Q: The target is a putative restriction endonuclease from Kribbella sp. VKM Ac-2568, possibly one domain of it, and the binder is a 91-residue minibinder.

Target: MAGSCDYRPSGRLCLQPDGLVCRREDIGPNVIEHPLLLAVEVLSPATRVKDLVLKRALYEQTGVASCWMLEPDEAVLTVLELVDGRYVERVVVRGDEVFEAKLPFPVRVVPSELVG

Starting design: QSFEIGNFKSSKSKKIRKGNITIELDFDEDNSKNFLDPFRFYSGKKKAFKGFRSDDYVFAFKYLENDEEEKIIKKLIKKFLSKEEIKKLLQ

Folding the sequences together gives this model.
């Protein structure tokens, strides 16, 4: 049944990031007026390539500022950032390498610390 | 049965010329915390995300059936939050 949470059948978009960050001011009672700062995807053996490609395309199209894709078995973090409406692979960070992220805000990330 | 984060218009098939997309979050307005509060997302009648807010940001992660993915997401959240905020979240 239609819930109060949905201005319209929000089932139009069937994508669910594993994690997300947005600005507090971007959230109204029922609507975010600005795109996410970050969408995080933790890849698993069950992740279908088609679903990931679709998610990436939708994040790009909707203006999500950055998308992080983590491959936990290999401790690889791929960072995509939106530049002129297109995702650019900013960096691929592996193992004990340090990534000094600017989005969603300044934060230091090390893949092996996330998966280890 | 899934949760949804996405943009839509009252006339979603039309997408105003620019394909404008706004992300909607459903949340429980029962907010008992100061600047960091429990925050839930719904798809239909089932919760889809577990979230929290600070003064500047909203953080949410999917209800994961995979313990390993959930641990990874929690570790990432620890990078985003102060020690005190983490304590409130993970208690």
């Amino acid at each position: 049944m239609a819930g109060s949470c949905d201005y319209r059948p929000s089932g139009r978009l069937c994508l669910q990031p594993d994690g997300l960050v947005c600005r507090r001011e971007d959230i109204g009672p029922n609507v975010i007026e600005h795109p996410l700062l970050l969408a995080v995807e933790v890849l698993s053996p069950a992740t279908r390539v088609k679903d990931l490609v679709l998610k990436r395309a939708l994040y790009e199209q909707t203006g999500v500022a950055s998308c992080w894709m983590l491959e936990p078995d290999e401790a690889v973090l791929t960072v995509l950032e939106l530049v002129d409406g297109r995702y650019v692979e900013r960096v691929v960070v592996r193992g004990d390498e340090v990534f000094e992220a600017k989005l969603p805000f300044p934060v230091r990330v090390v893949p092996s610390e996330l998966v280890g | 049965q899934s949760f949804e984060i996405g943009n839509f218009k009252s006339s979603k098939s039309k997408k105003i010329r620019k394909g404008n997309i706004t992300i909607e979050l459903d949340f429980d307005e029962d907010n008992s915390k100061n600047f960091l509060d429990p925050f839930r997302f719904y798809s239909g009648k089932k919760k889809a995300f577990k979230g929290f807010r600070s003064d500047d940001y909203v953080f949410a992660f999917k209800y994961l059936e995979n313990d390993e993915e959930e641990k990874i997401i929690k570790k990432l959240i620890k990078k985003f939050l102060s020690k005190e905020e983490i304590k409130k979240l993970l208690q």

How does the design sit?

A: Its fifth strand pairs with the target's strand around Leu20 and Cys22. Its helix lays Ile72, Leu76 and Phe80 on a hydrophobic target surface that includes Val42, Trp68 and Phe105. All structures and binding outcomes here are computer predictions, not measurements.

Q: Each round edits the binder's best version so far, the parent sequence. What about histidine in place of Lys12 and glutamate in place of Leu76?

A: Predicted binding is far weaker, with no reliable pose. Loop residue 12 had no steady contact, but Leu76 rested on the target's Val40, Trp68 and Leu114, where burying a charge is probably costly.

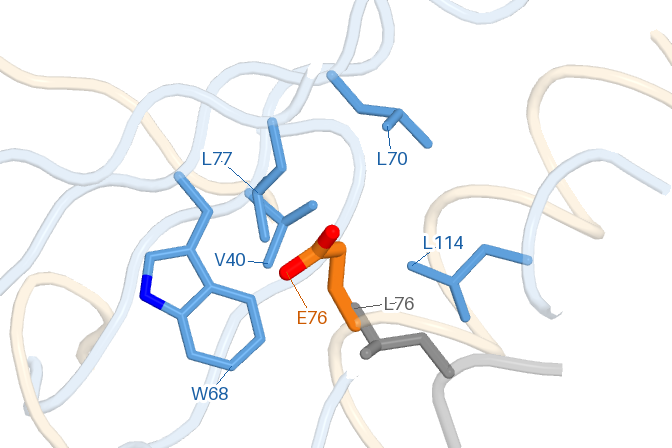
Glutamate in place of Leu76, overlaid on the parent's pose near Val40, Trp68 and Leu114, with old side chain gray, new orange and target blue. In every panel, a dashed line is a polar contact in that particular model; the discussion ignores those that don't recur across predictions.

Q: Isoleucine in place of Asp26, and glycine in place of Ala60?

A: Computed binding hardly moves. Position 26 stays clear of the target. Gly60 loses side-chain packing on the target's Leu20 but keeps the backbone hydrogen bond. The pose shifts, and binder Asp37 gains a salt bridge to target Arg24.

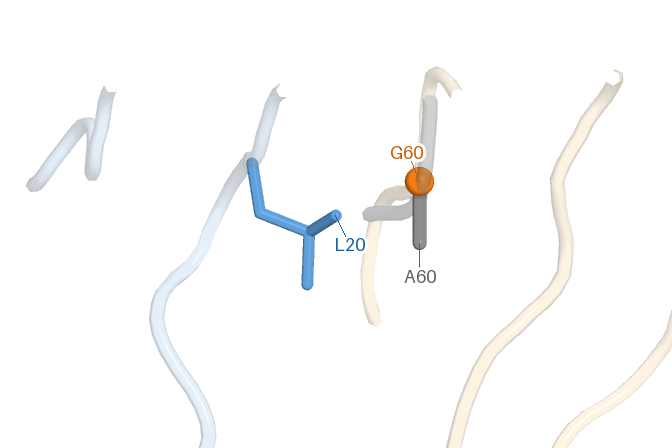
Glycine in place of Ala60, beside target Leu20.

Q: Glycine in place of Lys62, and arginine in place of Lys79?

A: Computed binding goes down, and the pose is uncertain. The lysines formed salt bridges with the target's Asp18 and Glu113, respectively. Glycine cannot form one and may also loosen the pairing strand.

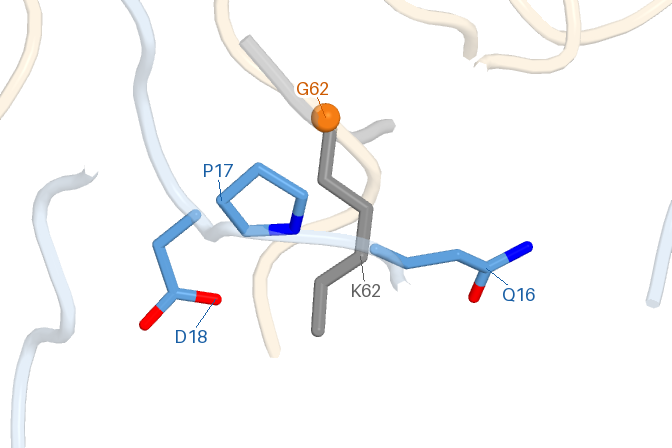
Glycine in place of Lys62, near target Gln16, Pro17 and Asp18.

Q: Methionine in place of Arg53, and phenylalanine in place of Ile77?

A: Predicted binding is stronger, making this the parent sequence. Met53 removes a positive charge beside the target's Arg24. In a shifted pose, Phe77 reaches from the helix to target Gly19 and Val21, where isoleucine had no steady contact. Either edit could be responsible.

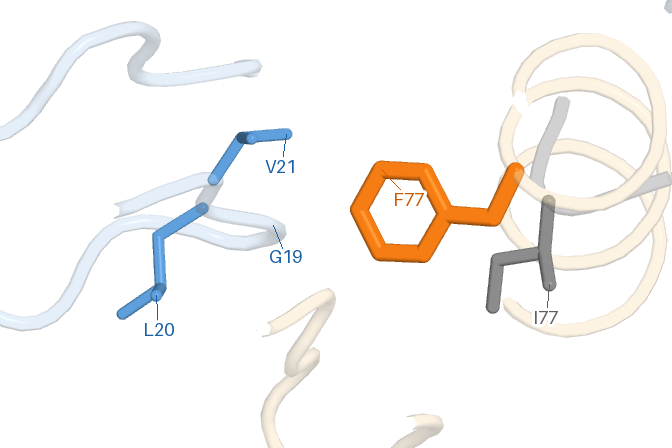
Phenylalanine in place of Ile77, by target Gly19, Leu20 and Val21.

Q: Serine in place of Lys14, and asparagine in place of Lys18?

A: The variant scores level with its parent. The pose moves, but neither position, in a loop and the first strand, steadily touches the target before or after.

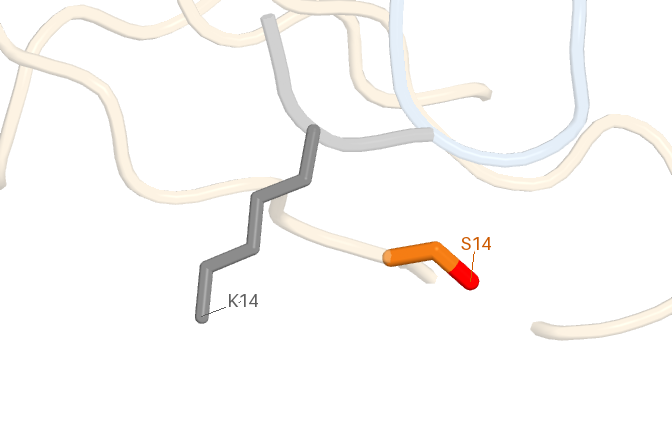
Serine in place of Lys14, with the old binder overlaid on the new pose and no target residue close enough to draw.

Q: Tyrosine in place of Ile21, and isoleucine in place of Asp37?

A: Computed binding goes up, and both edits are kept. These strand positions had no steady contact in the parent. Now the pose shifts, with Tyr21 grazing the target's Asp6 and Ile37 its Arg24. Such light contacts hardly explain the gain.

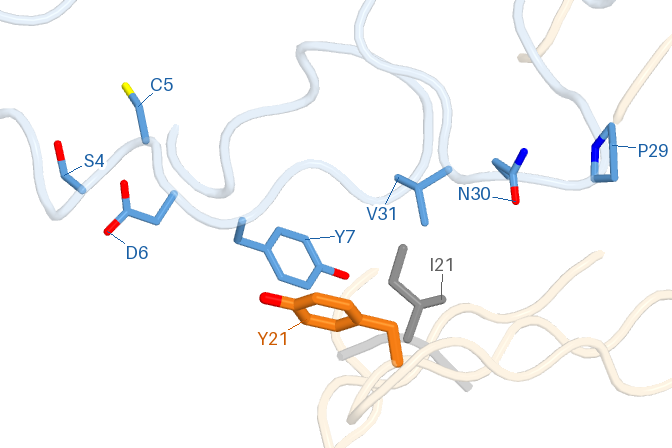
Tyrosine in place of Ile21, near target Asp6, Pro29 and Asn30.

Q: Asparagine in place of Tyr21, and leucine in place of Ala60?

A: The pair is computed to be unfavorable. Asn21 gains hydrogen bonds to the target's Pro29 and Asn30, and Leu60 keeps alanine's contacts with target Leu20. However, binder Val58 loses its packing on target Cys22, so the bulkier leucine may disturb the paired strands.

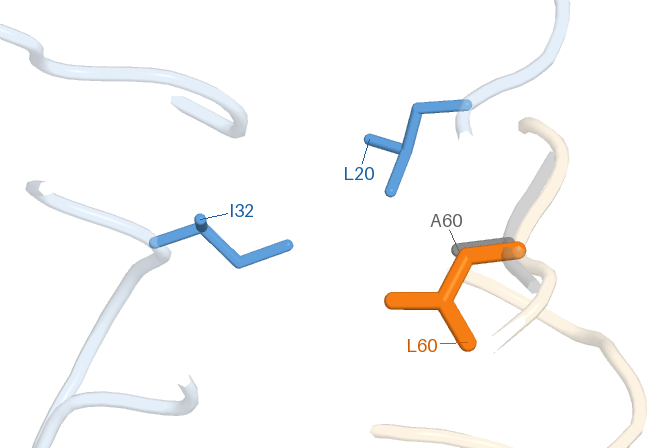
Leucine in place of Ala60, near target Leu20 and Ile32.

Q: Arginine in place of Phe61, and glutamate in place of Phe80?

A: Predicted binding is much weaker, and no dependable pose emerges. Phe61 only brushed the target, whereas Phe80 filled a hydrophobic patch including the target's Val21, Leu38, Trp68 and Phe105. Swapping that ring for a charge is the likelier cause.

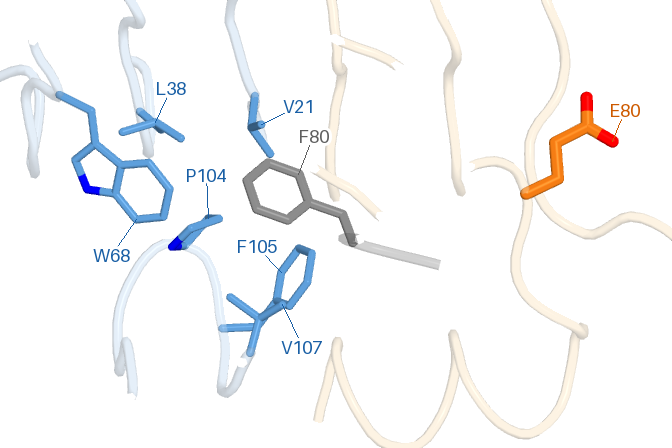
Glutamate in place of Phe80, overlaid on the parent's pose by target Val21, Leu38, Trp68 and Phe105.

Q: Alanine in place of Asn7, arginine in place of Ile37, isoleucine in place of Phe49, and arginine in place of Lys79?

A: This scores below the parent. Position 7 stays out of contact, while 37 and 49 lose light touches on the target's Arg24 and on its Pro17 and Leu20. Arg79 keeps the salt bridge to target Glu113 and hydrogen-bonds to the backbone of target Arg108, but approaches that residue's positive charge. The pose shifts, and no single cause stands out.

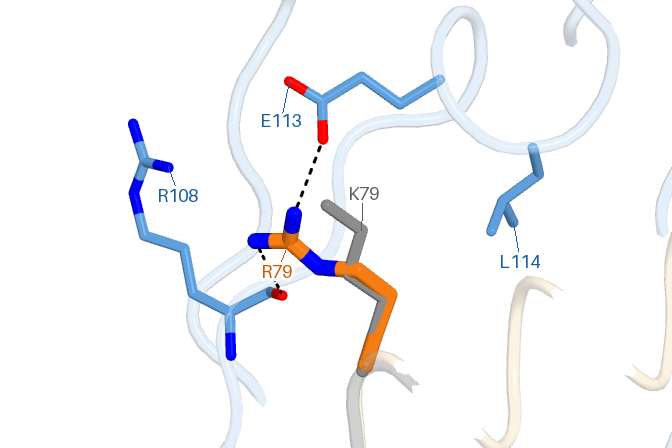
Arginine in place of Lys79, near target Arg108, Glu113 and Leu114.

Q: Lysine in place of Glu69, and tyrosine in place of Leu76?

A: Computed binding goes down steeply, leaving no trustworthy pose. Glu69 lay against the target's Val42. Leu76 fitted among target Val40, Trp68, Val109 and Leu114, a space perhaps too tight for tyrosine and its polar hydroxyl.

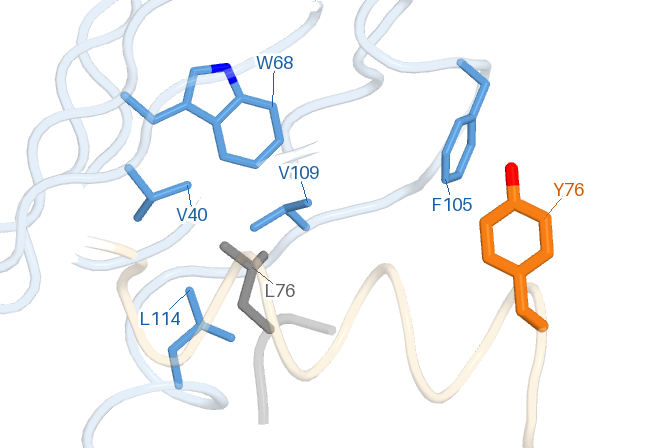
Tyrosine in place of Leu76, overlaid on the parent's pose among target Val40, Trp68, Val109 and Leu114.

Q: Isoleucine in place of Tyr21, and tyrosine in place of Met53?

A: Predicted binding is weaker. The pose shifts, Ile21 loses the light touch on target Asp6, and Tyr53 lies more fully against target Arg24. Undoing the earlier tyrosine edit may matter, though the contacts do not settle it.

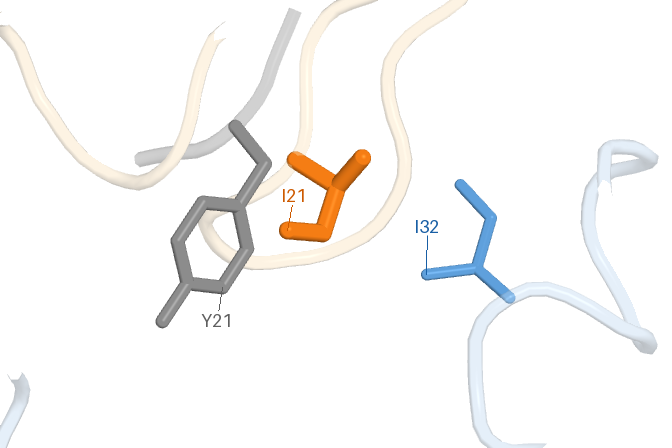
Isoleucine in place of Tyr21, near target Ile32, with the old binder overlaid on the new pose.

Q: Valine in place of Ile37, glycine in place of Ser54, lysine in place of Ile72, and isoleucine in place of Phe77?

A: The set is computed to be highly unfavorable, with no settled pose. Ile37 and Ser54 met the target's Arg24, and Phe77 covered its Gly19. A leading suspect is Lys72, which brings charge where isoleucine sat against target Val42, Pro72, Leu114 and Val115.

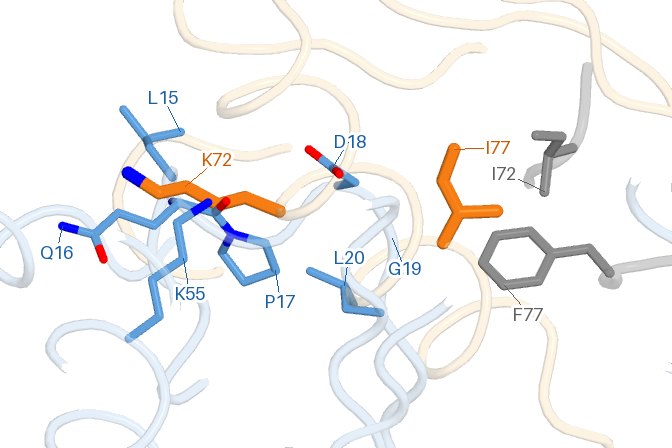
Lysine in place of Ile72 and isoleucine in place of Phe77, overlaid on the parent's pose, with target Asp18, Gly19 and Leu20.

Q: Methionine in place of Tyr57, and tyrosine in place of Lys75?

A: Computed binding goes down. Tyr57, on the pairing strand, spanned the target's Val21, Leu37 and Phe105, while the slimmer methionine holds only Leu37. Tyr75 adds contact with target Glu113, but binder Leu76 loses target Val109. The lost packing plausibly outweighs the gain.

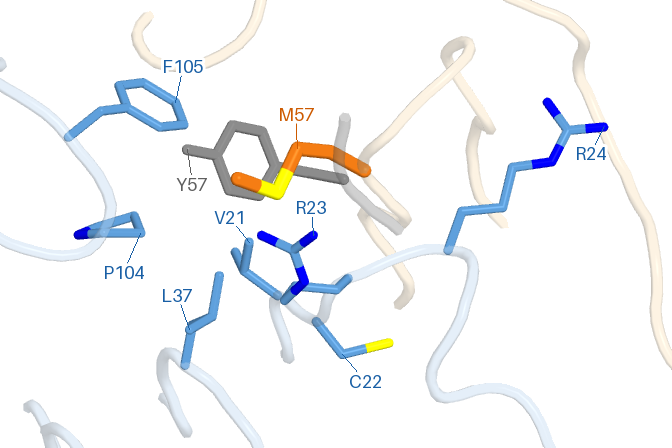
Methionine in place of Tyr57, near target Val21, Leu37 and Phe105.

Q: Lysine in place of Ala48, glycine in place of Phe59, methionine in place of Glu69, and valine in place of Leu76?

A: The variant scores far below the parent and has no reliable pose. Ala48 had no steady contact, and Glu69 touched the target's Val42. Gly59 removes a ring from target Val21 and Phe105, and Val76 shortens a buried side chain. Both could leave cavities.

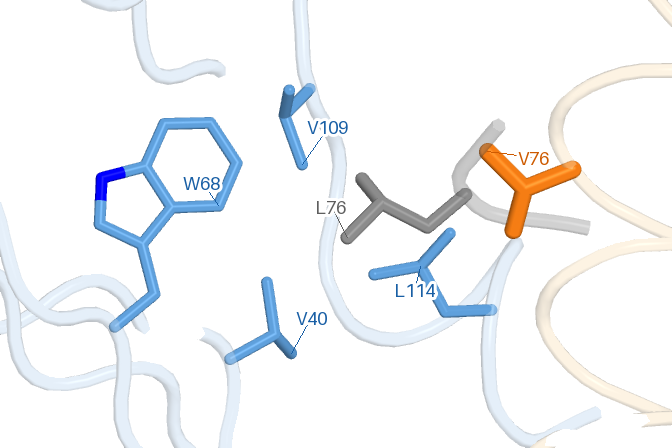
Valine in place of Leu76, overlaid on the parent's pose among target Val40, Trp68, Val109 and Leu114.

Q: Lysine in place of Ile23, and valine in place of Ala48?

A: Predicted binding is essentially unchanged. Neither strand position had steady contact. Lys23 now skims the target's Ile27 and Val48 meets its Asp6, apparently to little effect.

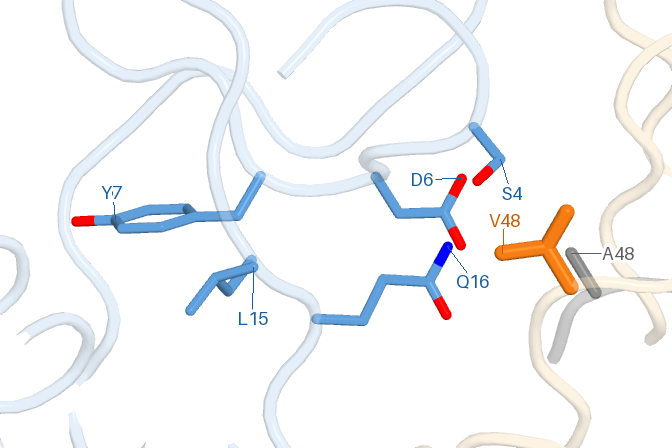
Valine in place of Ala48, near target Asp6 and Gln16.

Q: Methionine in place of Phe41, and aspartate in place of Met53?

A: Computed binding goes down sharply, even though Asp53 forms a salt bridge with the target's Arg24. Met41 loses phenylalanine's packing on target Pro9, and the pose shifts. That loss may matter, or aspartate may suit its strand poorly.

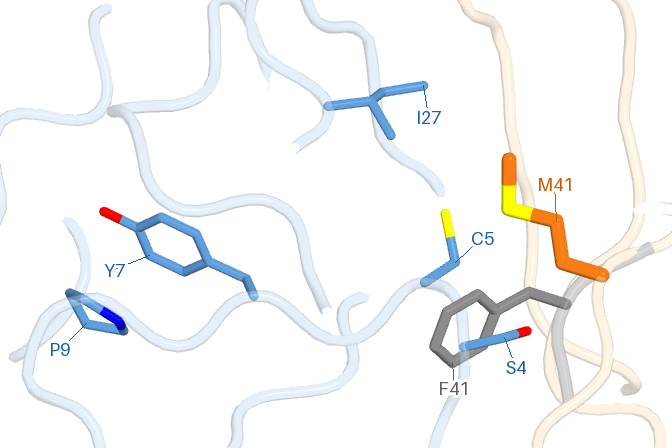
Methionine in place of Phe41, near target Tyr7, Pro9 and Ile27.

Q: Isoleucine in place of Val58, and leucine in place of Glu84?

A: This scores above the parent and replaces it. Ile58 keeps the backbone bond to the target's Cys22, and its extra carbon reaches target Ile27. Leu84, unlike glutamate, rests on target Phe105, as binder Lys83 now does. Both edits plausibly extend the hydrophobic interface.

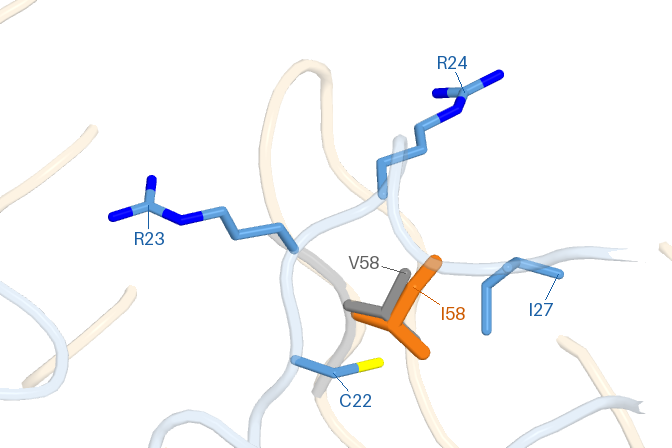
Isoleucine in place of Val58, beside target Cys22, Arg24 and Ile27.

Q: Threonine in place of Ser54, and glutamate in place of Lys83?

A: Computed binding holds about steady. Thr54 preserves the loop's backbone hydrogen bond to the target's Arg24. Glu83 loses target Phe105 but still touches target Val107.

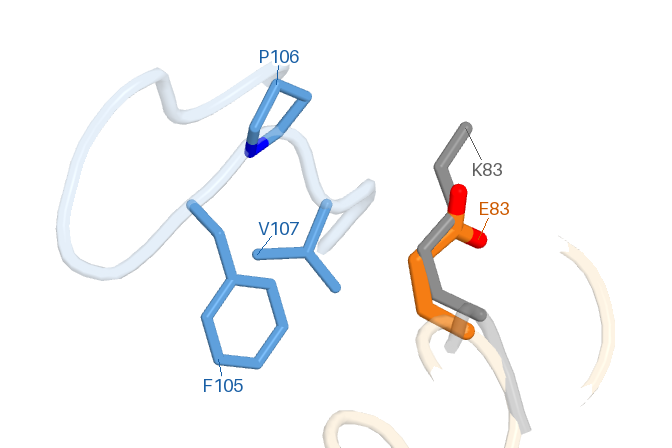
Glutamate in place of Lys83, near target Phe105 and Val107.

Q: Glutamate in place of Gln1, isoleucine in place of Ala48, threonine in place of Ser54, and lysine in place of Glu69?

A: Predicted binding is stronger, and all four are kept. Glu1 makes no steady contact, Ile48 settles more fully on the target's Gln16, and Thr54 keeps its bond. Lys69 adds a salt bridge to target Asp18 and a hydrogen bond to the backbone of target Val42. The credit cannot be divided, but this suggests Tyr76 was the trouble when Lys69 appeared earlier.

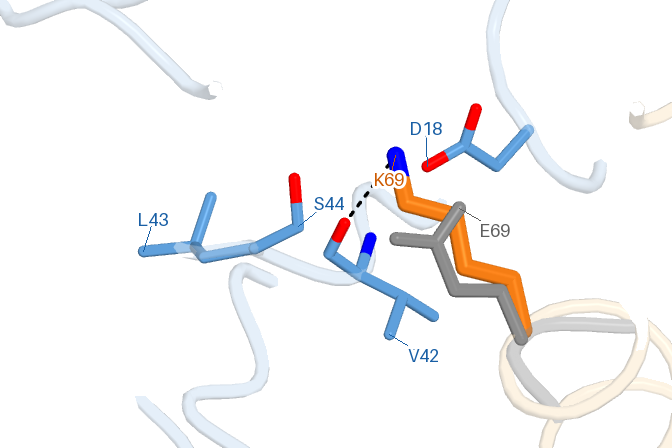
Lysine in place of Glu69, near target Asp18 and Val42.

Q: Which design is best overall?

A: That last one, which scores far above the start and has a confidently predicted interface.

Final design: ESFEIGNFKSSKSKKIRKGNYTIELDFDEDNSKNFLIPFRFYSGKKKIFKGFMTDDYIFAFKYLENDEKEKIIKKLFKKFLSKLEIKKLLQ

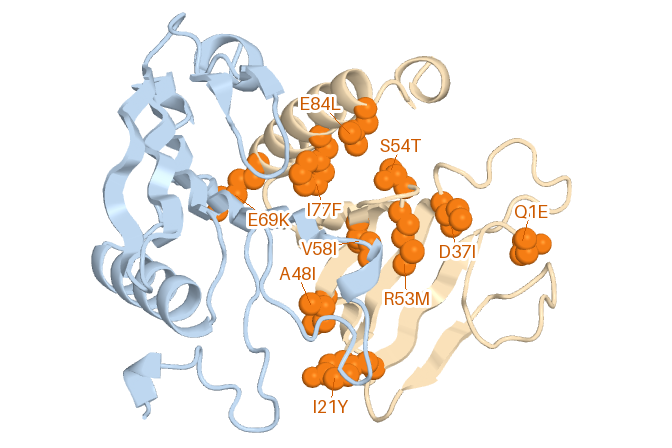
The final complex, with target pale blue, binder pale orange and side chains that differ from the start as orange spheres.

Q: What does this target want from a binder?

A: The predictions favor a strand whose backbone pairs with the target's Asp18, Leu20, Cys22 and Arg24, carrying aromatic rings at binder positions 57 and 59, isoleucine at 58 and a small residue at 60. Beside it, they favor a hydrophobic helix face of Ile72, Leu76, Phe77, Phe80 and Leu84. At the edges, binder Lys62 and Lys69 complement target Asp18, and binder Lys79 complements target Glu113.

They disfavor charge at binder positions 72, 76 and 80, resizing Leu76, and removing the rings at 41, 57 or 59. Extra polar contacts alone do not ensure better predicted binding. Since edits always came in groups, each single-position preference remains an inference.